Antibody variants against bacterial ribosomal protein uL29

The target was large ribosomal subunit protein uL29: MTMDAKELRALSPEELREKHRQSKEELFNLRFQSAVGQLTNTSRIREVKRTIARILTVLRDKETGEVAAGVRR

The starting antibody Fv, numbered sequentially along each chain, was: VH: EVQLVESGGGLVQPKGSLKLSCATSGFTFSNYEMHWVRQAPGKDLEWVARITSKAENYATYYAASVKDRITISRDDSQSMLYLEMNSLRSEDTAMYYCVRDVLLPGLYILDFWGQGTTLTVSS VL: EIQMTQTTSSLSASLGDRVTISCRASQDIFDYLNWYQQQPDGAVKLLIYYDSILDSGVPSRFSGSGSGTDYSLTITNLEQEDIATYFCQQGLSGLVTFGGGTKLEIK

Computed backbone of the complex, before any changes:
């Protein structure tokens, strides 16, 4: 289960950067598990990629000064 | 508005040296990782080097093809990026682009490009 | 290092067409794949980052898709302004690499 965009937009840029770092690290670990035949949850790679895409979208919005409704508080 | 303006290109002799400059404006330069990318005439884009932000301690990384001959550097007080090239070869003839990475470290998303400056190494 | 391959170096199409440009990585890059448009005058801009996210101001007729080692850029309803060279680039490794480019021409 991935965080939705509303939950992500409530995070600070620093928290989002840490979430991205953790997600990228998880992708590397999942790649290793898949390569050695140890990956049991095959949908997890797609879930993590989707989470990363949402994080990047939110961070880019905050960087440009554009803030979706409900994030600006 | 983000602007990246390269300068310092020109005609140089083989084994010569040259220092390219990139004047930046419109963003807080010290927060951003910066790159140099080149393109030989009629050829592909080739990544050359990157230098990390102040927060990441200005670490430098180079393409294998240019390592030991090229130095990337920055001056955050003047918002300037530099590329110093030594022992120039004919294959270094290219358009050189100053390029900004997005604000997040580790993404390598090259979101703004300068117009480029041309380096020609004579035969 | 991660090698990026665009096997089609040149592609001809008519205005209004749908075109697809392919890019292959030498290893799984986990959607860390960006697309750039280079105009004939040499100006370069980011189109798409992280496989499928359009950068601000990029028309919706551009789209990206793919996974693993195989990625593509699709342009629908081709317009004159789309005549350019398109480069893919992997952003997984900090030793950045580009594909060889695909030049799009009008026939």
């Amino acid at each position: 289960m991935t965080m939705d965009a509303k939950e992500l937009r409530a995070l600070s840029p620093e928290e989002l950067r840490e979430k991205h770092r953790q997600s990228k690290e998880e992708l590397f670990n999942l790649r290793f598990q898949s390569a050695v035949g140890q990956l049991t949850n095959t949908s997890r790679i797609r879930e993590v990629k989707r989470t990363i895409a949402r994080i990047l979208t939110v961070l880019r919005d905050k960087e440009t000064g554009e803030v979706a409704a409900g994030v600006r508080r | 508005e983000v602007q990246l303006v390269e300068s310092g290109g020109g005609l140089v002799q083989p084994k010569g040296s040259l220092k390219l400059s990139c004047a930046t404006s419109g963003f807080t330069f010290s927060n951003y990782e910066m790159h140099w990318v080149r393109q030989a005439p009629g050829k592909d884009l080739e990544w050359v080097a990157r230098i990390t932000s102040k927060a990441e301690n200005y670490a430098t990384y180079y393409a294998a093809s240019v390592k030991d001959r090229i130095t990337i550097s920055r001056d955050d007080s003047q918002s300037m990026l530099y590329l110093e090239m030594n022992s120039l070869r004919s294959e270094d003839t290219a358009m050189y682009y100053c390029v900004r990475d997005v604000l997040l470290p580790g993404l390598y998303i090259l979101d703004f490009w300068g117009q480029g400056t041309t380096l020609t190494v004579s035969s | 290092e991660i090698q990026m391959t665009q096997t089609t170096s040149s592609l001809s199409a008519s205005l209004g067409d749908r075109v697809t440009i392919s890019c292959r990585a030498s290893q799984d890059i986990f959607d860390y794949l960006n697309w750039y448009q280079q105009q004939p005058d040499g100006a370069v801009k980011l189109l798409i980052y992280y496989d499928s996210i359009l950068d601000s101001g990029v028309p919706s007729r551009f789209s990206g898709s793919g996974s693993g080692t195989d990625y593509s850029l699709t342009i629908t309803n081709l317009e004159q302004e789309d005549i350019a060279t398109y480069f893919c680039q992997q952003g997984l490794s900090g030793l950045v690499t580009f594909g060889g480019g695909t030049k799009l021409e009008i026939k």

All structures and binding outcomes here were computed predictions, and none was measured in an assay.

1. In silico, the light-chain Y49N variant's affinity declined steeply relative to the baseline, the best design so far. This framework tyrosine had rested against target R60, and the variant could not be placed reliably. Asparagine was probably too short and polar to replace a ring lying along an arginine.

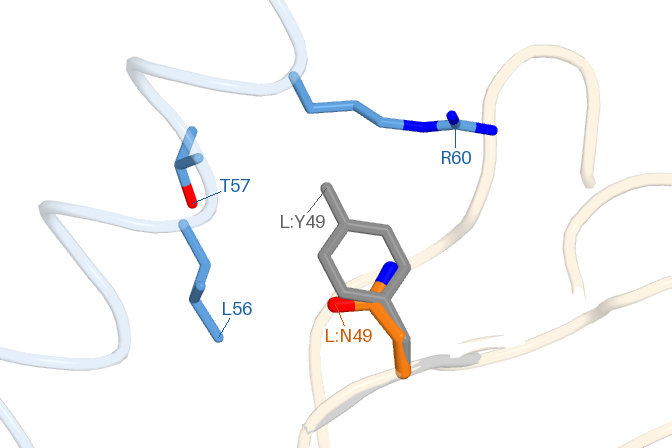
Light-chain Y49N overlaid on the earlier pose near target L56, T57 and R60, with the old side chain gray, the new one orange and target residues blue. Only one of the repeated predictions is pictured each time, with dashes for its possible hydrogen bonds; the description keeps to bonds found in a majority of the models.

2. Heavy-chain R100K and L103I with light-chain Y32A yielded a binder predicted to grip far less firmly. In CDR-H3, R100 had formed a salt bridge with target E63, which the L103 backbone hydrogen-bonded. Light-chain Y32 had hydrogen-bonded target H20 and touched K24 and I52. No dependable pose emerged to separate the edits' effects.

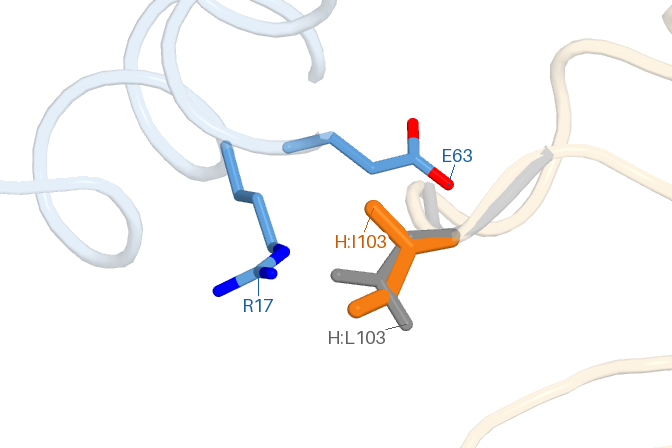
Heavy-chain L103I overlaid on the earlier pose, with target R17 and E63.

3. With light-chain Y50Q, the modelled association deteriorated sharply. The CDR-L2 tyrosine had covered target I52, A53 and L56, whereas glutamine only grazed that area. The pose shifted and heavy-chain L103 lost target E63. A flexible amide seemed a poor match for this hydrophobic helical surface.

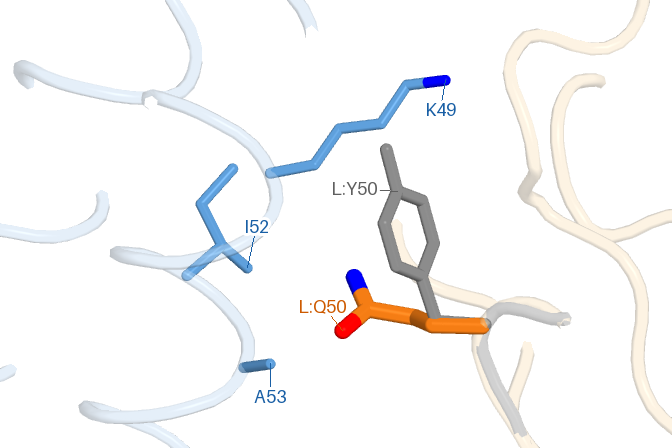
Light-chain Y50Q near target K49, I52 and A53, with the old binder overlaid on the new pose.

4. For heavy-chain L107T with light-chain F30D and Y50M, the takeaway was weaker predicted binding. L107 had lain against target H20 and L56, but threonine merely brushed H20. In CDR-L1, aspartate kept target R31 but lost the phenylalanine's contacts with L27 and K49, while methionine hardly reached target I52. The combined loss of nonpolar contact was the likely cost.

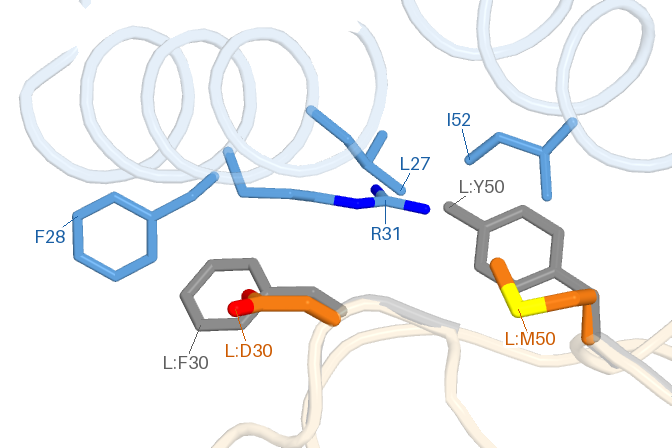
Light-chain F30D and Y50M near target L27, F28, R31 and I52, with the old binder overlaid on the new pose.

5. The light-chain F30G and Y32H variant was expected to lose affinity. Glycine left only a glancing contact with target R31, and histidine kept none of the tyrosine's contacts with target H20, K24 and I52. The binder shifted, bringing heavy-chain T28 to target E63. The two large CDR-L1 rings may have helped set the orientation.

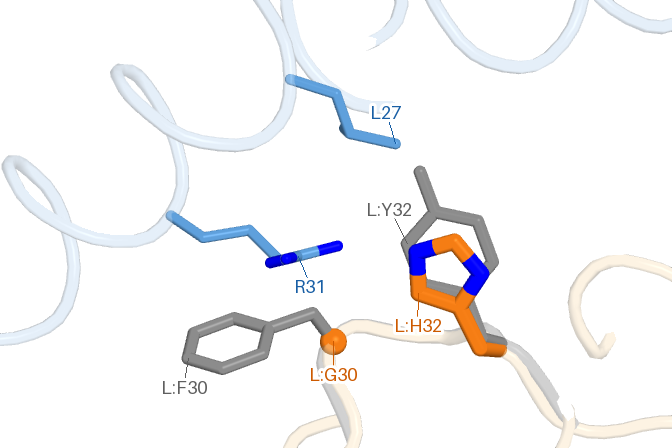
Light-chain F30G and Y32H near target L27 and R31, with the old binder overlaid on the new pose.

6. The model estimated that heavy-chain V102H and L104V with light-chain Y49Q greatly diminished binding. V102 had been peripheral, L104 had touched target R17 and L59, and Y49 had supported target R60. No convincing complex formed. Losing Y49 might have sufficed, as in variant 1, though the CDR-H3 edits could also have contributed.

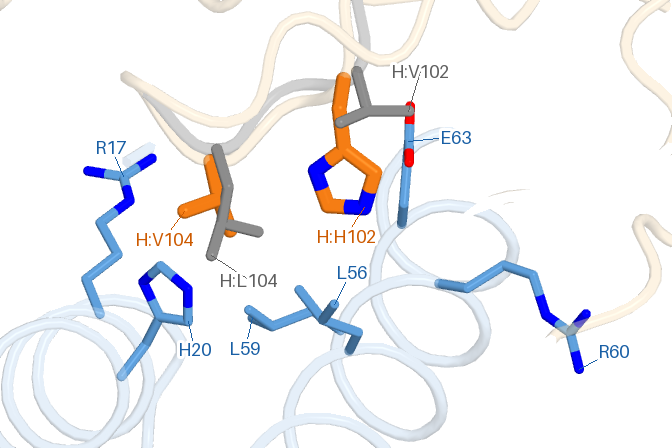
Heavy-chain L104V and V102H, with target R17, H20, L56, L59, R60 and E63.

7. The computed affinity of the light-chain Y32I and Y50E variant fell far below the baseline's, and its placement was uncertain. Isoleucine could not supply Y32's hydrogen bond to target H20, and glutamate put a charge where Y50 had covered target I52, A53 and L56. Either could have been damaging.

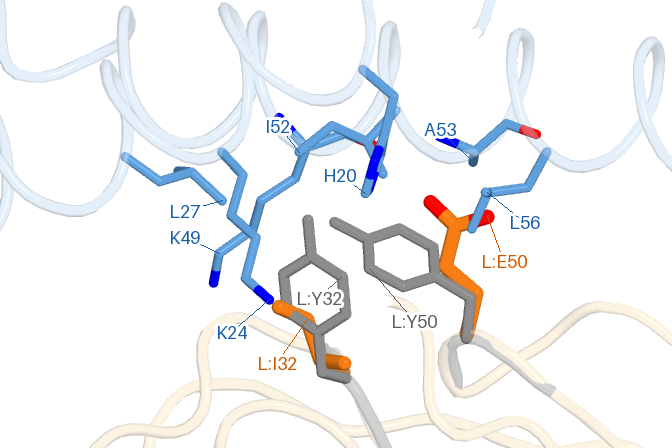
Light-chain Y50E and Y32I overlaid on the earlier pose, with target H20, K24, I52, A53 and L56.

8. Light-chain Y50F gave a binder predicted to grip about as firmly as the baseline. Phenylalanine preserved the packing against target I52, A53 and L56. Set beside Y50Q, this suggested that the ring mattered and the hydroxyl was dispensable in this pose. The baseline kept its tyrosine.

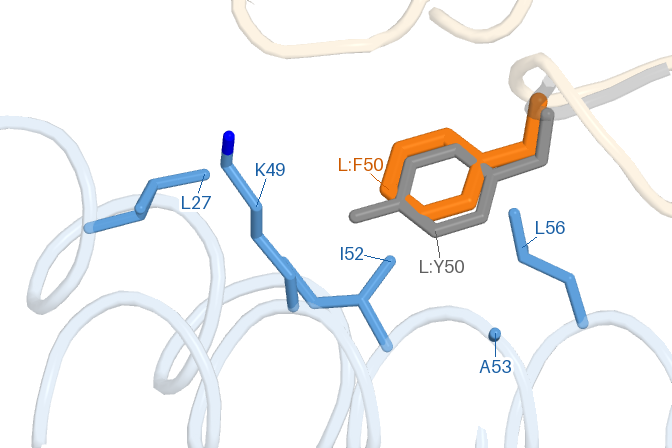
Light-chain Y50F, with target K49, I52, A53 and L56.

9. With heavy-chain L104Y, the modelled association improved. Tyrosine retained leucine's contacts with target R17 and L59 and extended to P13. Heavy-chain P105 also met target R17, and light-chain D28 paired with target R31, although heavy-chain G106 and L107 lost target K24 and H20, respectively. The larger side chain plausibly covered more surface in this pose. This variant became the baseline.

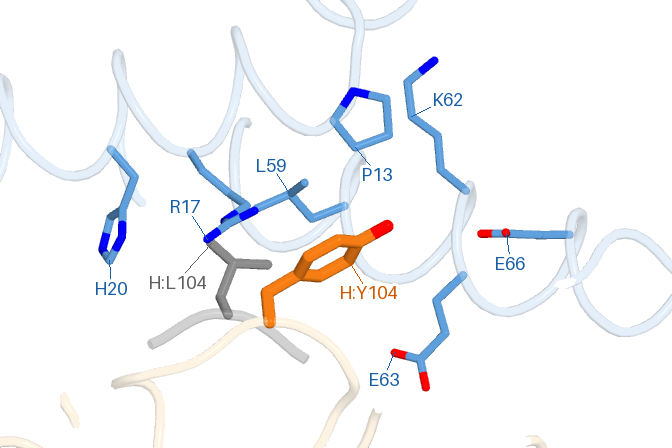
Heavy-chain L104Y, with target P13, R17, H20, L59 and E63.

10. For heavy-chain Y32H and D111Q with light-chain Y50W, predicted binding deteriorated severely. Heavy-chain Y32 had hydrogen-bonded target E63, and D111 had formed a salt bridge with target R60 that glutamine could not reproduce. Tryptophan may have been too bulky for the patch around target A53, but without a trustworthy pose the cause remained open.

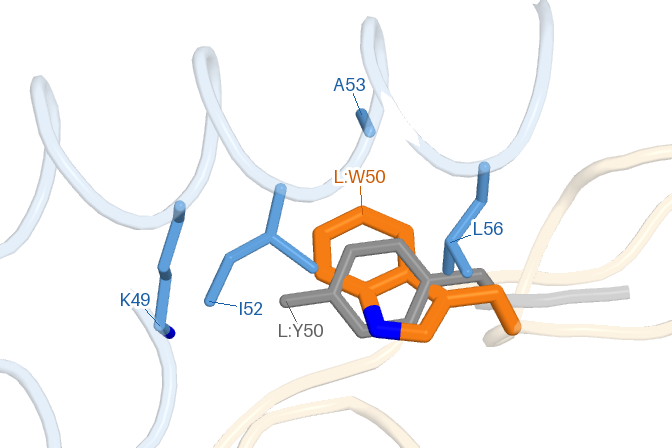
Light-chain Y50W, with target K49, I52, A53 and L56.

11. The heavy-chain G106R and D111H variant was predicted to lose affinity. Neither glycine nor arginine at 106 made lasting contact with the target. Histidine reduced D111's salt bridge with target R60 to a hydrogen bond. Losing that charge pair was the likelier explanation, although replacing glycine could also have strained CDR-H3.

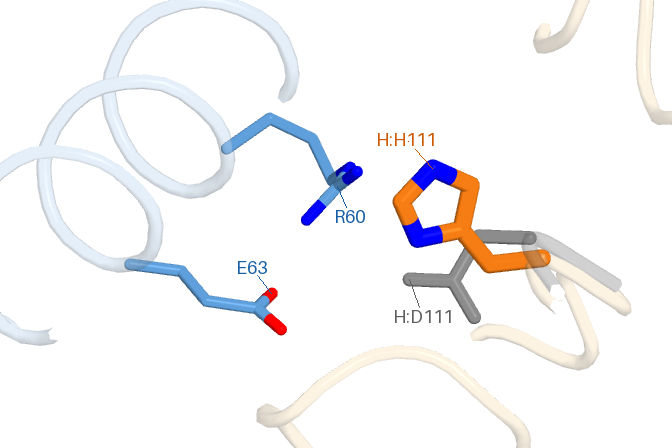
Heavy-chain D111H, with target R60 and E63.

12. The model estimated that heavy-chain Y32H with light-chain D28Y and I53E diminished binding. Histidine lost the hydrogen bond to target E63, and Y28 traded a salt bridge with target R31 for packing. Light-chain E53 stayed against target A53 and added a hydrogen bond to T57, which apparently did not compensate.

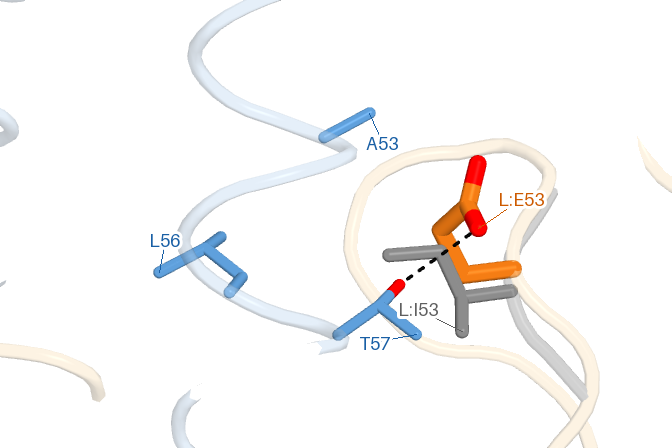
Light-chain I53E, with target A53, L56 and T57.

13. In silico, the affinity of the heavy-chain N31Q and light-chain S52I variant improved over the baseline. Glutamine gave up asparagine's contact with target R73. In CDR-L2, where serine had made no stable contact, isoleucine settled against target K49 and A53. Light-chain D51 and D31 gained salt bridges to target K49 and R31, respectively. The added nonpolar surface was a plausible cause, though neither edit was tested alone. Both were carried forward.

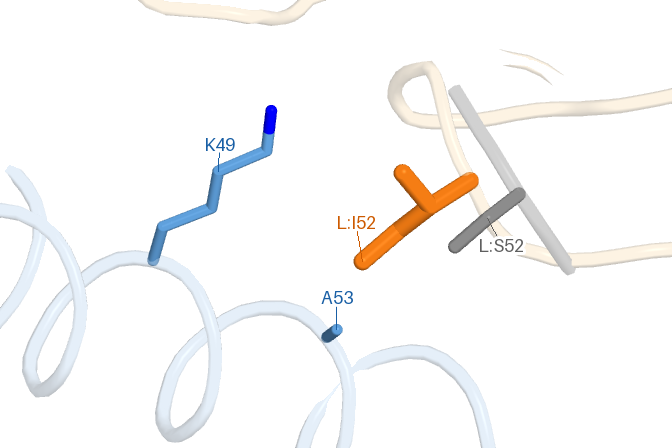
Light-chain S52I, with target K49 and A53.

14. Heavy-chain L107R with light-chain D51E yielded a binder expected to grip much less firmly, with no reliable placement. Arginine introduced a charge where leucine had met hydrophobic target L56. Glutamate kept D51's charge, but its extra length might have disturbed the salt bridge with target K49.

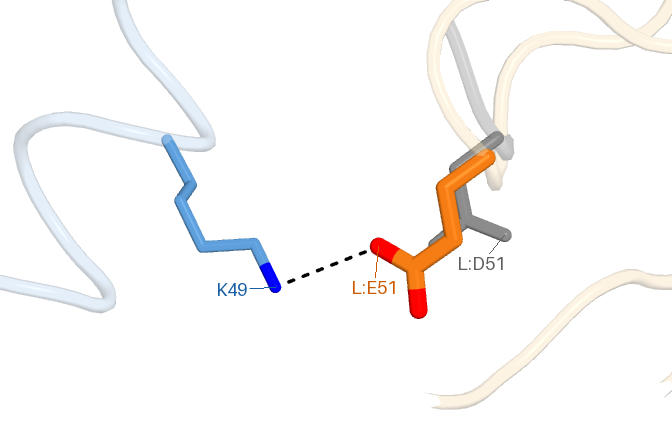
Light-chain D51E, with target K49.

15. With heavy-chain Y32F, D101A and Y104L, the modelled association strengthened. The pose shifted: F32 lay against target T64 in place of the tyrosine's hydrogen bond to E63, and heavy-chain R100 switched its salt bridge from target E63 to E66, no longer sitting near the like-charged R60. The restored L104 met target L56, L59 and R60, while position 101 made no steady contact before or after. Leucine seemed to suit the new arrangement, but no edit could be credited alone. All three entered the baseline.

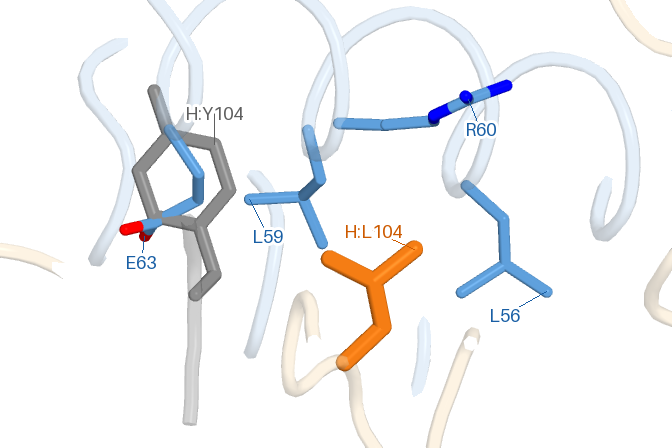
Heavy-chain Y104L near target L56, L59, R60 and E63, with the old binder overlaid on the new pose.

16. For heavy-chain S53T with light-chain V96I, predicted binding held roughly steady. These CDR-H2 and CDR-L3 positions did not engage the target with either side chain, so the added methyl groups probably had little to act on. Neither edit was kept.

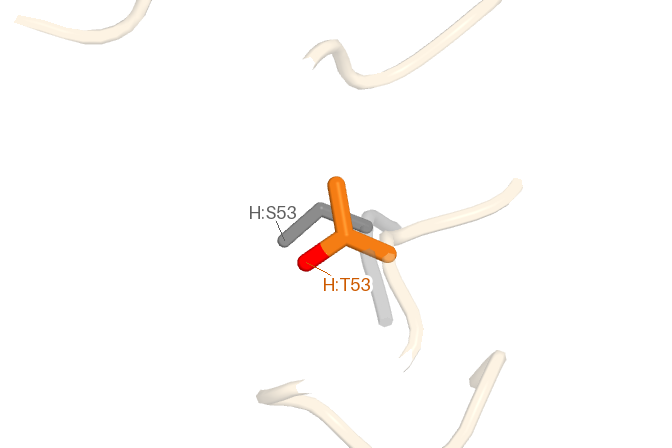
Heavy-chain S53T, with no target residue close enough to be drawn.

17. The variant with heavy-chain L107T and light-chain Y50R and I52L was expected to lose much of its affinity, and its pose was unresolved. L107 had only skimmed target L56, but Y50 had hydrogen-bonded target K24 and covered K49, I52, A53 and L56. Light-chain I52 had touched target K49, R50 and A53. Placing arginine on a hydrophobic patch flanked by lysines was the leading suspect.

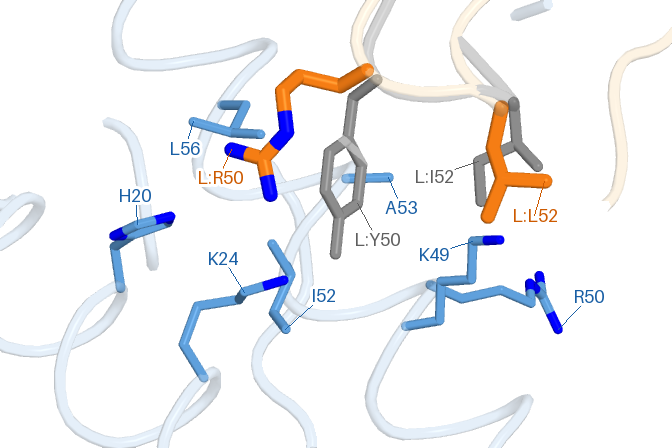
Light-chain Y50R and I52L overlaid on the earlier pose, with target K24, K49, R50, I52, A53 and L56.

18. The model estimated that heavy-chain R100L diminished binding. Arginine had formed a salt bridge with target E66, whereas leucine found no lasting partner. Light-chain D31 also lost its salt bridge to target K24. As a lone edit, this suggested that a long, positive side chain was useful here, and R100 was retained.

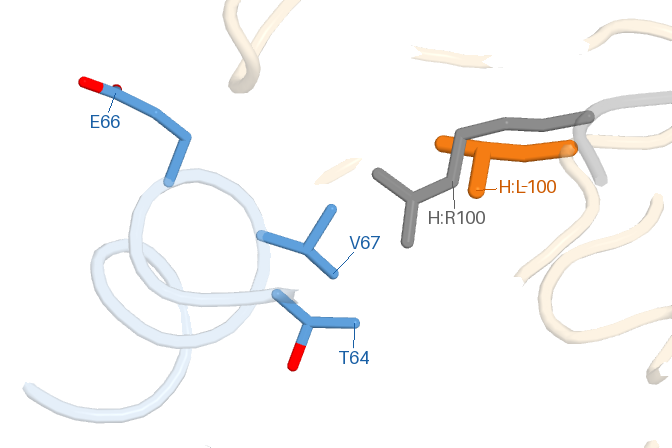
Heavy-chain R100L, with target T64, E66 and V67.

The best design was variant 15, carrying heavy-chain N31Q, Y32F and D101A and light-chain S52I, with heavy-chain L104 restored. It had a confidently modelled interface and was predicted to bind far better than the start: VH: EVQLVESGGGLVQPKGSLKLSCATSGFTFSQFEMHWVRQAPGKDLEWVARITSKAENYATYYAASVKDRITISRDDSQSMLYLEMNSLRSEDTAMYYCVRAVLLPGLYILDFWGQGTTLTVSS VL: EIQMTQTTSSLSASLGDRVTISCRASQDIFDYLNWYQQQPDGAVKLLIYYDIILDSGVPSRFSGSGSGTDYSLTITNLEQEDIATYFCQQGLSGLVTFGGGTKLEIK

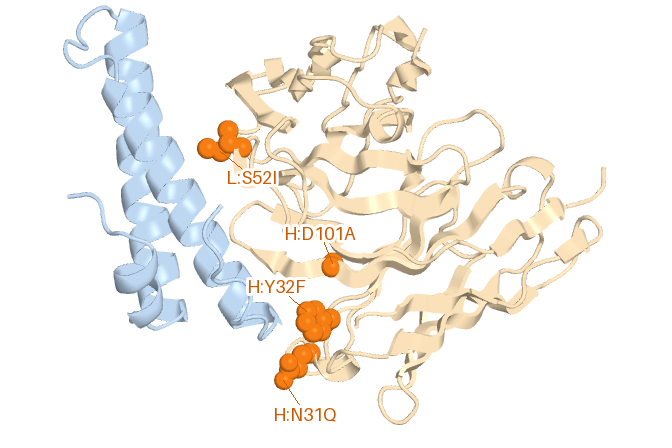
The final complex, with the target pale blue, the binder pale orange and side chains differing from the start as orange spheres.

Overall, the predictions favored nonpolar cover for the target's helical surface around I52, A53, L56 and L59. That meant tyrosine or phenylalanine at light-chain 50, isoleucine at light-chain 52 and a large hydrophobic residue at heavy-chain 104, leucine or tyrosine depending on the pose. Light-chain Y49 against target R60 had support from a single edit, while light-chain F30 and Y32 near target K24 and H20 were tested only in combinations.

Around that patch, the predictions favored complementary charges: light-chain D31 and D51 toward target K49, light-chain D55 and heavy-chain D111 toward target R60, and heavy-chain R100 toward target E66. They disfavored variants that replaced the light-chain rings with smaller or polar residues, put charges against the hydrophobic patch, or neutralized heavy-chain R100 or D111.